# Designing a minibinder against osmotically inducible protein C

The target was osmotically inducible protein C from Bacillaceae, or possibly one domain of it.

Target sequence: MNFTMNKNSFSTQLEYGELTISGDETEGFRPFQLLVSAVAVCSGSVFRQIIDKKRISYKDIHISTTVIRDQEQSNKITDITVHFQLIGMNTSEDTIKKVMELTKRNCPIVQSVKDSIRVEETFELIAE

The site was mostly helical and rich in positive charge. On the target, K53, K54, K98 and R105 lay among the nonpolar V46, I50, L102 and P108, along with Q49, E101, N106 and C107.

Starting minibinder, 86 residues: NNPFSDEEIRRMYLRLLPRLVEEMAFDNDARGPKMSADELAEDIHISTMIRLERQGVEFTEEDTARYARIALQVLREFQREHGLHQ

Predicted structure:
């Protein structure tokens, strides 16, 4: 990847398009949010792949995150909770717990950060 | 396509198995494995399919069935060798 400096940001050209990154949210996407997004969507994509391969039906999957940062260590991210809202998912909670564990093992981003960031996955079943 | 021989697939599963058996871990409260052998075999072959698909390997229905059968064989052999039941 190659990054070009702008006045208050850096930009790179990726296959999907230009990505502009800045600590100022008016000038680009913030680095910490990109890190959290990578963890969340990697988990979400792997979870969906596993659910589809198990032929479990569902209507939708929504993902939210909670982040804890250590102000005394340069605001480093210490904890990321990835919360899944599983809409109309036709299976048991025990099955979902097992799928969550398999998701972590198969998520390269979670595996890459697990020694520095505590990544927790939680869920709730929501009726359609 | 799917270029792997049965022996190569078997080796992929054997490499994963110690970690996945740890995840099968005996539930001290229930005094037994959390997962059946069939469930663990399904998880082994799903994990392998996901990894290989990321590398551009394609799976037909016949390929999927072949991988699933080999996973079950490997797990049944592991259970016999280590005295694990169900």
């Amino acid at each position: 990847m190659n990054f070009t400096m702008n006045k208050n940001s850096f930009s790179t050209q990726l296959e999907y398009g230009e990505l502009t990154i800045s600590g100022d949210e008016t000038e680009g996407f913030r680095p910490f949010q990109l890190l959290v997004s990578a963890v969340a969507v990697c988990s979400g994509s792997v979870f969906r792949q596993i659910i589809d391969k198990k032929r479990i039906s569902y209507k939708d999957i929504h993902i939210s995150t909670t982040v804890i940062r250590d102000q005394e260590q340069s605001n480093k991210i210490t904890d990321i909770t990835v919360h899944f809202q599983l809409i109309g998912m036709n299976t048991s909670e025990d099955t979902i717990k097992k799928v969550m564990e398999l998701t972590k093992r198969n998520c390269p981003i979670v595996q890459s950060v697990k020694d520095s960031i505590r990544v927790e996955e939680t869920f709730e079943l929501i009726a359609e | 396509n799917n270029p792997f021989s049965d022996e190569e697939i078997r080796r992929m599963y054997l490499r994963l198995l110690p970690r996945l058996v740890e995840e099968m871990a005996f539930d001290n409260d229930a005094r037994g494995p959390k997962m059946s052998a069939d469930e663990l075999a399904e998880d082994i072959h799903i994990s392998t399919m996901i990894r290989l698909e990321r590398q551009g390997v394609e799976f037909t229905e016949e390929d999927t069935a072949r991988y699933a059968r080999i996973a079950l064989q490997v797990l049944r052999e592991f259970q016999r060798e280590h005295g694990l039941h169900q």

The binder met this site mainly through helix 2, with a contribution from helix 1. All structures and changes in binding described here were computed, and none was measured. A script chose the replacements, and each trial was compared with the baseline, the best design up to that point.

## 1. L20F, E42S and E53Q

Per the model, L20F, E42S and E53Q probably impaired recognition of the target. Binder L20, on helix 1, had only grazed target R105, whereas E42 and E53, on helix 2, had formed salt bridges with target K54 and K53, respectively. Neutral serine and glutamine cannot supply that charge pairing, a plausible cost. The variant could not be placed reliably, so its contacts were unknown.

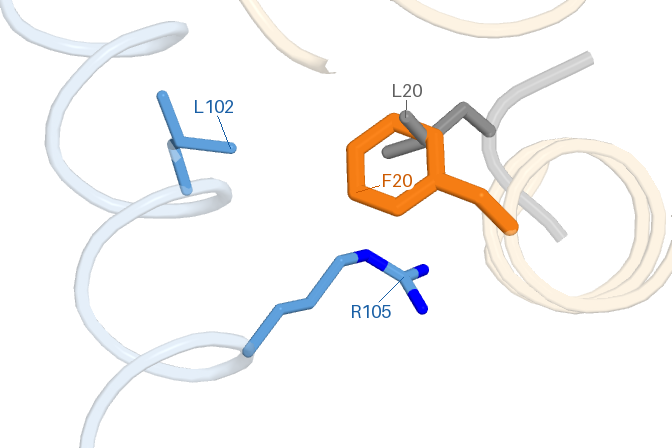
L20F is shown near target L102 and R105, with the old side chain in gray, the new one in orange and target residues in blue. In every panel, a dashed line is a polar contact in that particular model; some don't hold up in repeat predictions, and the text doesn't count them.

## 2. K34L, E42S and E53R

The predicted binding verdict on K34L, E42S and E53R was much worse. Binder K34, in a loop, had merely brushed target K98. The other replacements removed the acids facing target K54 and K53, and arginine may have brought repulsion as well. No dependable pose emerged to check this.

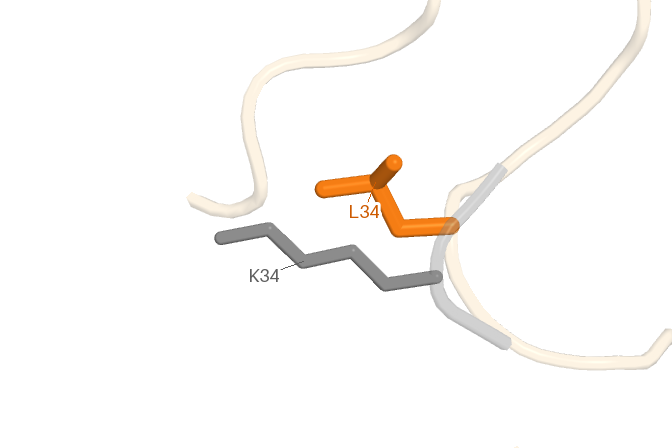
K34L is shown with the variant laid onto the earlier pose and no target residue close enough to draw.

## 3. E42K, I46R and S47A

Given E42K, I46R and S47A, the binder was expected to bind far worse. On helix 2, E42 had paired with target K54, I46 had rested against target K53 and K54, and S47 had hydrogen-bonded to target N106. The binding arrangement became uncertain, but placing positive charges opposite lysines while removing the serine hydroxyl seemed a poor chemical match.

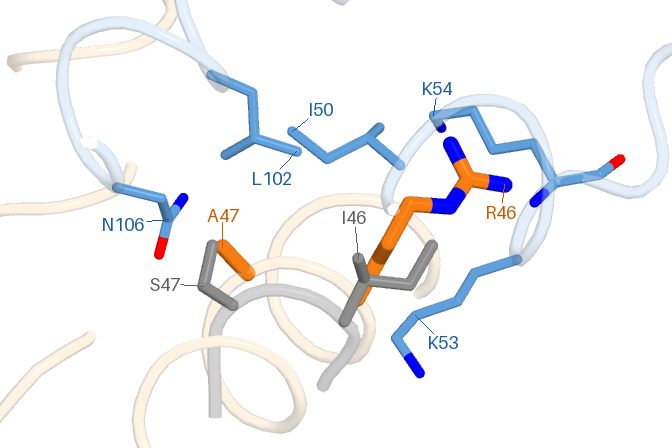
I46R and S47A are laid onto the earlier pose beside target I50, K53, K54, L102 and N106.

## 4. E23W, I50M and R54M

E23W, I50M and R54M rendered the binder less potent in predicted binding. On helix 1, W23 lay against target R105, where E23 had made a salt bridge. Binder M50 kept the isoleucine's packing on target I50 and K53 and also reached V46 and Q49. Binder R54 had hydrogen-bonded to the target N106 backbone and packed against P108, but M54 only skimmed both. The broader packing apparently did not offset what was lost.

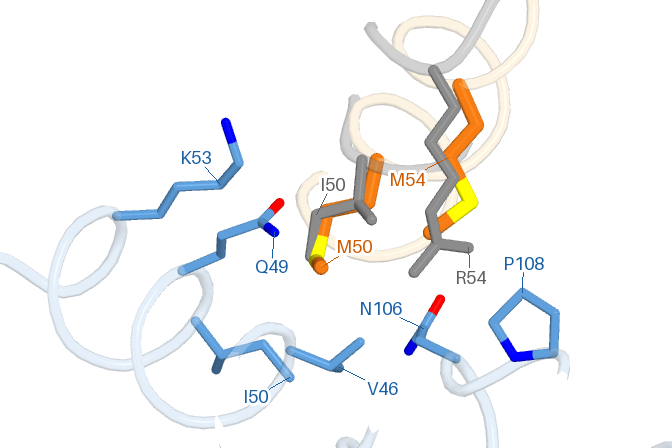
I50M and R54M are shown with target V46, Q49, I50, K53, N106 and P108.

## 5. E23M, E42Q and D43E

E23M, E42Q and D43E seemed to diminish modelled affinity sharply. Binder E23 had paired with target R105, and both E42 and D43 with target K54. D43, on helix 2, had also packed against target L102. Neutralizing two acids and lengthening the third may have disturbed these pairings, although no trustworthy complex was obtained.

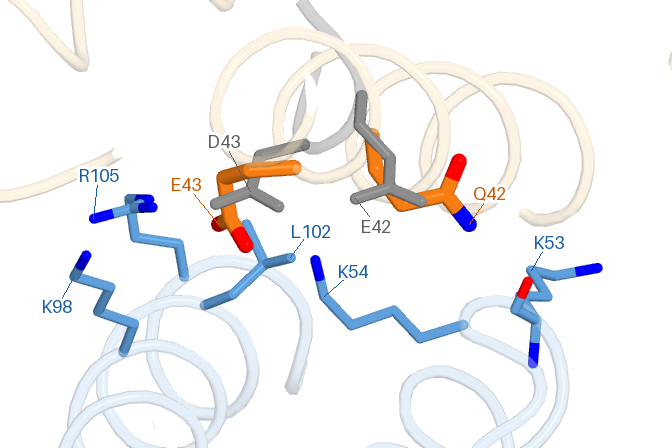
D43E and E42Q are laid onto the earlier pose near target K53, K54, K98, L102 and R105.

## 6. D43E, I46Y and E53D

According to the model, D43E, I46Y and E53D probably weakened recognition, and the pose was unresolved. Charge was conserved, but the acids that had reached target K54 and K53 changed length, and a bulky ring replaced the isoleucine lying against those lysines. This suggested that fit mattered alongside charge.

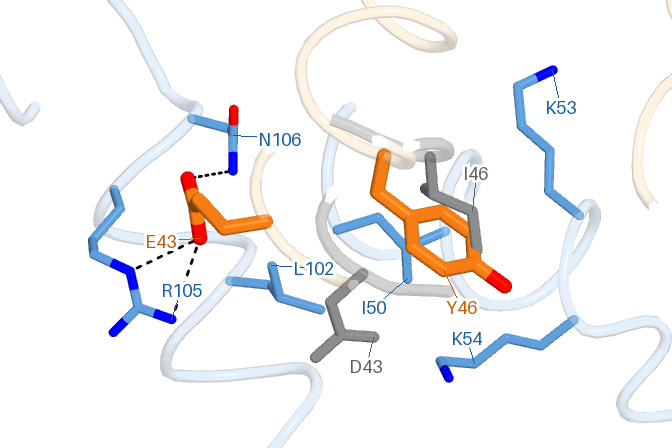
I46Y and D43E are shown with target I50, K53, K54, L102, R105 and N106.

## 7. E39D, E42W and R54Q

For E39D, E42W and R54Q, the computed verdict was much poorer binding. Binder E39, on helix 2, had formed a salt bridge with target K98, which a shorter acid might struggle to reach. Tryptophan removed a charge partner of target K54, and glutamine shortened the side chain that had met target N106 and P108. Without a credible pose, these explanations stayed tentative.

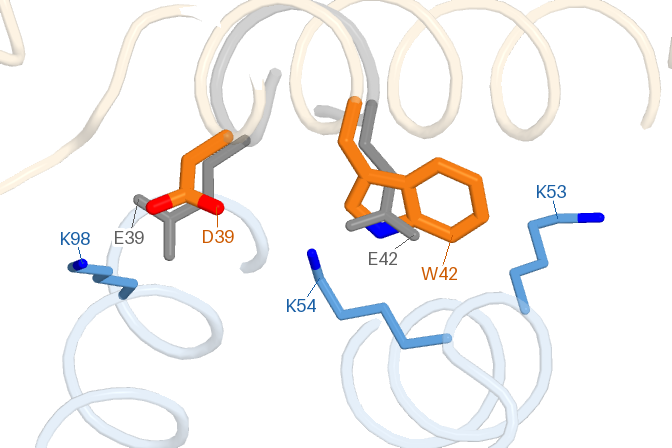
E42W and E39D are laid onto the earlier pose beside target K53, K54 and K98.

## 8. D43S, I50V and E53S

With D43S, I50V and E53S, the binder was predicted to bind far less well. The serines removed acids that had paired with target K54 and K53, while valine offered less surface where binder I50 had met target I50 and K53. Helix 2 may have lost both attraction and packing, but the model could not position it with confidence.

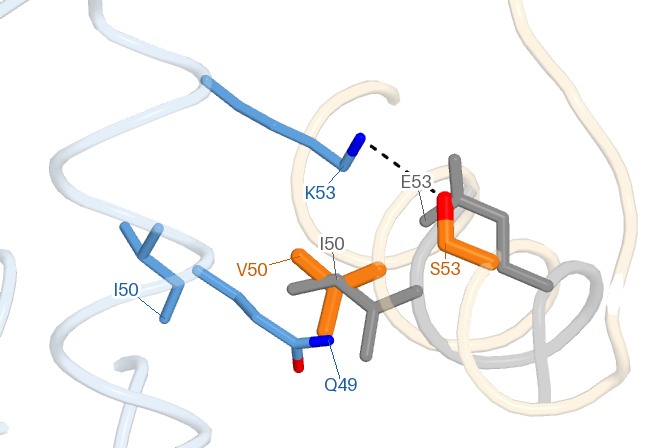
I50V and E53S are shown with target Q49, I50 and K53.

## 9. R10L, L17T and D43N

R10L, L17T and D43N made the binder far more potent in predicted binding. Positions 10 and 17, on helix 1, had no stable target contact before or after. Binder N43, similar in size to aspartate, still packed against target L102 and exchanged the salt bridge with target K54 for a hydrogen bond.

Elsewhere, binder D27 gained a salt bridge with target R105, binder I46 reached target I50, and binder M49 settled against target K53. The helix 1 replacements may have acted indirectly, though no single change could be credited. All three were carried into the new baseline.

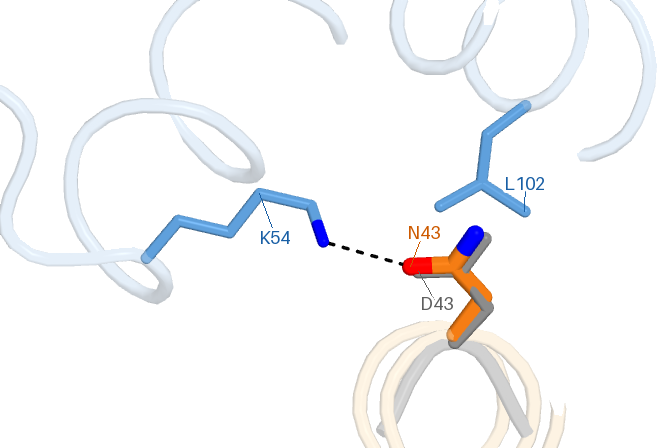
D43N is shown beside target K54 and L102.

## 10. D27N, P33V and E42R

D27N, P33V and E42R appeared to cut predicted affinity steeply, leaving no reliable pose. Binder P33, in a loop, had made no lasting target contact. Asparagine removed the helix 1 charge paired with target R105, and arginine reversed the charge facing target K54. Either could have hurt on this positive surface.

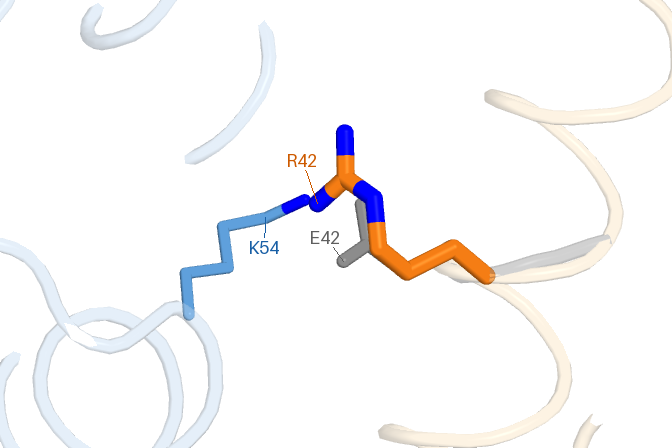
E42R is laid onto the earlier pose beside target K54.

## 11. N28D, P33G and R54M

Per the model, N28D, P33G and R54M probably left recognition about the same. Binder positions 28, on helix 1, and 33 remained without steady target contacts. M54 lost the arginine's hydrogen bond to the target N106 backbone but still packed against P108. That bond thus looked dispensable here, and R54M could not simply be blamed for trial 4. The baseline was retained.

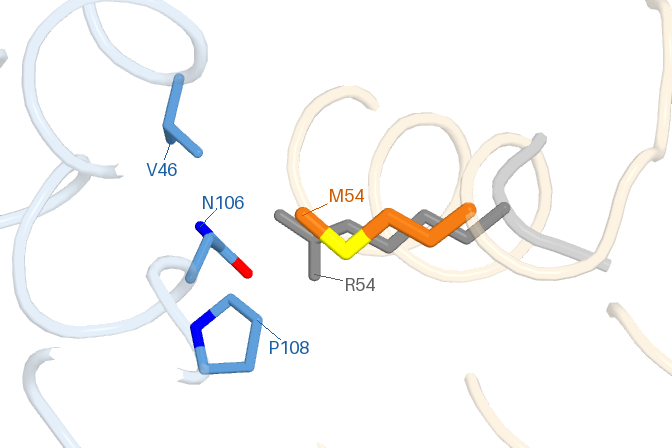
R54M is shown with target V46, N106 and P108.

## 12. M24L, M49D and E53P

The modelled verdict on M24L, M49D and E53P was a large loss of binding. Binder L24, on helix 1, kept the methionine's packing against target R105 and added L102. D49 traded packing on target K53 for a salt bridge, while P53 lost its predecessor's bridge to that lysine.

Binder R54 also lost hold of target N106 and P108, and binder D27 came near the like-charged target E101. Proline lacks the backbone NH needed for helical hydrogen bonding, so it may have distorted helix 2.

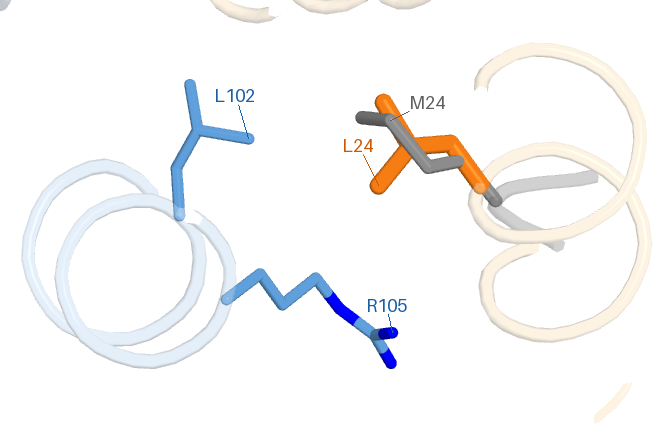
M24L is shown beside target L102 and R105.

## 13. E23K, N43L and R54N

Once given E23K, N43L and R54N, the binder was expected to bind much worse. Lysine put a positive charge where E23 had paired and packed with target R105. Leucine could not reproduce the hydrogen bond from N43 to target K54, and asparagine had less reach toward target N106 and P108. These remained inferences, since the variant had no convincing placement.

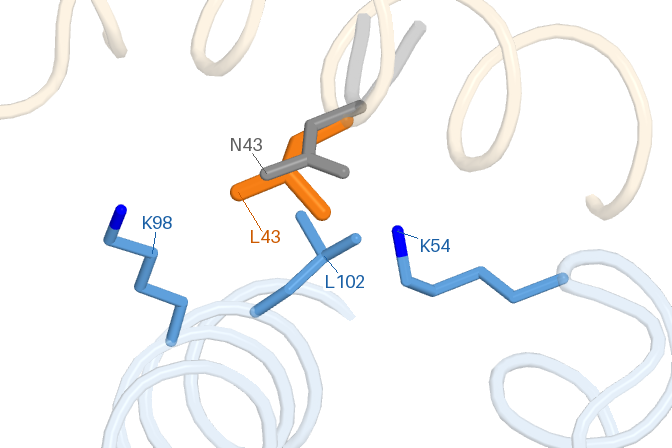
N43L is shown with target K54, K98 and L102.

## 14. M24L, E39D and R54Y

M24L, E39D and R54Y rendered the binder less potent in computed binding. L24 again added target L102 to its packing against R105. Y54 kept contact with target P108 but lost the backbone hydrogen bond, as the tolerated methionine had in trial 11. The shorter D39 lost the salt bridge to target K98, making it a plausible but unproven cause.

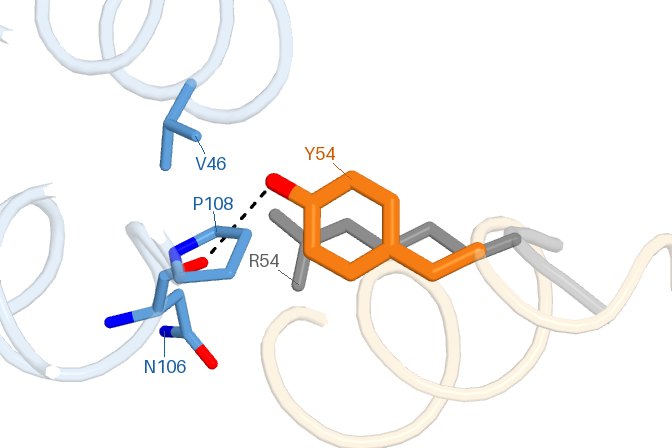
R54Y is shown with target V46, N106 and P108.

## 15. P18L, N43D and Q55R

P18L, N43D and Q55R seemed to enhance predicted affinity. Binder D43 restored the salt bridge to target K54 in place of a hydrogen bond and still packed against L102. Positions 18 and 55 had no steady target contact in either form, although removing proline may have stabilized helix 1.

Binder E23 lost its packing on target R105, binder I50 its packing on target I50, and binder E61 its salt bridge with target R55, so contacts explained the gain only partly. This variant became the baseline, which suggested that asparagine had not been essential to the advance in trial 9.

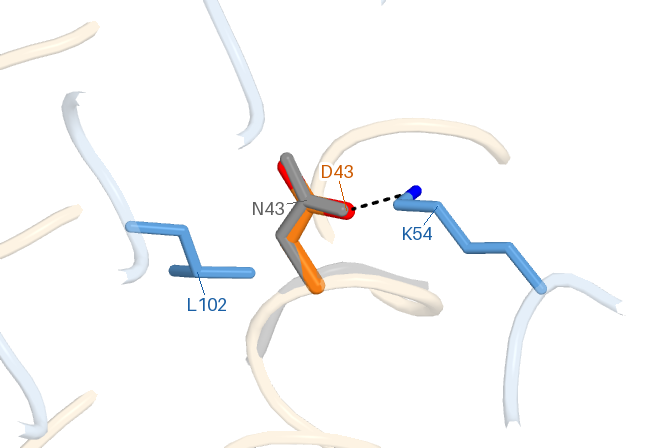
N43D is shown beside target K54 and L102.

## 16. E39Y, R51D and R54H

The model indicated that E39Y, R51D and R54H probably impaired recognition severely. Y39 lost the salt bridge to target K98. In the baseline, binder R51 on helix 2 had hydrogen-bonded to target N106 and the R105 backbone, whereas D51 held neither. H54 gave up the arginine's hydrogen bond and P108 packing, only grazing target V46, Q49 and N106.

Binder M35 also left target K98, though binder I50 regained target I50. Losing polar anchors at both ends of the helix's contact face offered a likely explanation.

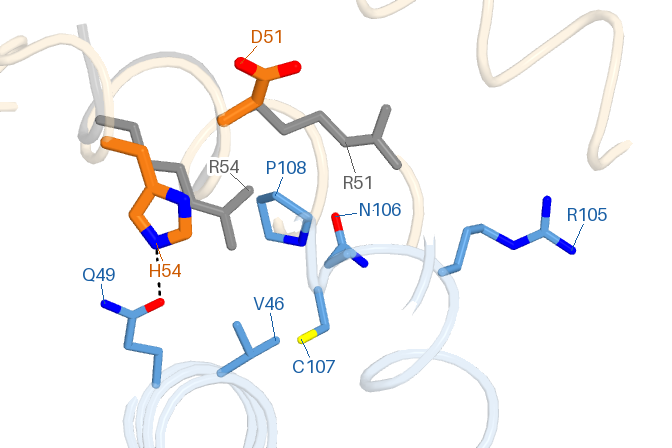
R54H and R51D are shown with target V46, Q49, R105, N106, C107 and P108.

## 17. I46Q, M49E and R51N

With I46Q, M49E and R51N, the predicted verdict was far weaker binding. Binder Q46 still lay against target K53 and K54 but lost target I50. E49 replaced packing on target K53 with a salt bridge, and N51 lost the arginine's hydrogen bonds to target R105 and N106.

Binder M35 and E42 parted from target K98 and K54, respectively, while binder I50 shifted from target Q49 to I50. As in trial 12, a new salt bridge at position 49 apparently could not compensate for the losses.

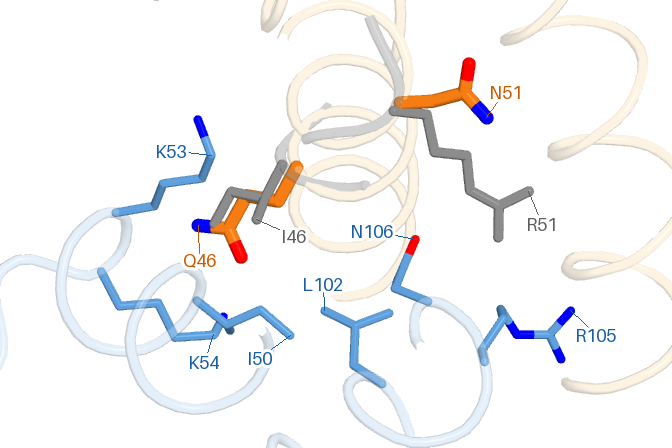
I46Q and R51N are shown with target I50, K53, K54, L102, R105 and N106.

## 18. T17L, R55Q and A65Q

Given T17L, R55Q and A65Q, the binder was expected to bind about as well as before. These positions, on helices 1, 2 and 3, made no consistent target contact with either side chain. Binder I50 regained target I50 and binder E61 paired again with target R55, without evident net benefit. The reversals at 17 and 55 suggested that neither earlier replacement was indispensable. The baseline stayed.

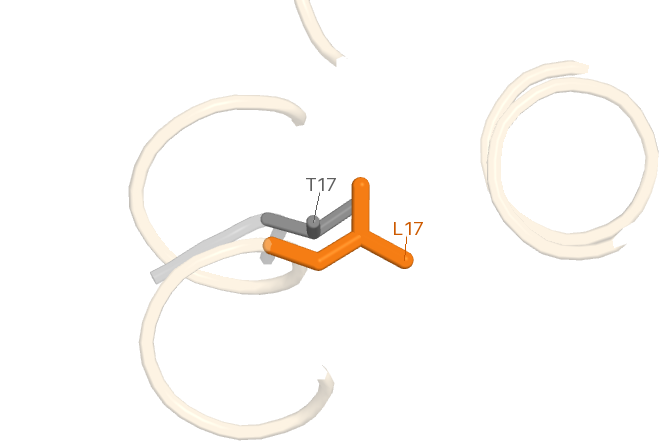
T17L is shown with no target residue close enough to draw.

## The resulting design

The best design came from trial 15. It differed from the start by R10L, L17T, P18L and Q55R, and was predicted to bind far better, with a confidently modelled interface. None of these four residues steadily touched the target, so their effect was presumably indirect, perhaps through the shape or stability of the helices.

Final sequence: NNPFSDEEILRMYLRLTLRLVEEMAFDNDARGPKMSADELAEDIHISTMIRLERRGVEFTEEDTARYARIALQVLREFQREHGLHQ

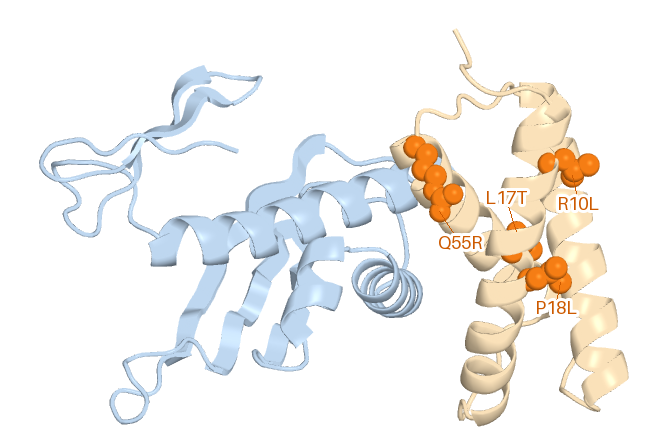
The final complex is shown with the target in pale blue, the binder in pale orange and side chains differing from the start as orange spheres.

## What the target wanted

The predictions favored acids facing the target's positive side chains: binder E23 and D27 at R105, E39 at K98, E42 at K54 and E53 at K53. Binder position 43 suited a short polar residue, aspartate or asparagine, that could engage target K54 while packing against L102.

They also favored nonpolar binder residues among the charges, with I46, M49 and I50 covering the patch around target I50 and K53, M24 against target R105 and M35 against target K98. Binder S47 and the long R51 supplied hydrogen bonds around target N106. R54 added another, although methionine packing against target P108 was tolerated there once.

The changes to avoid, by these predictions, were removing, reversing or shortening the interface acids, making positions 46 or 49 polar, shortening R51 and putting proline in helix 2. Because replacements always came in groups, each of these preferences remained an inference.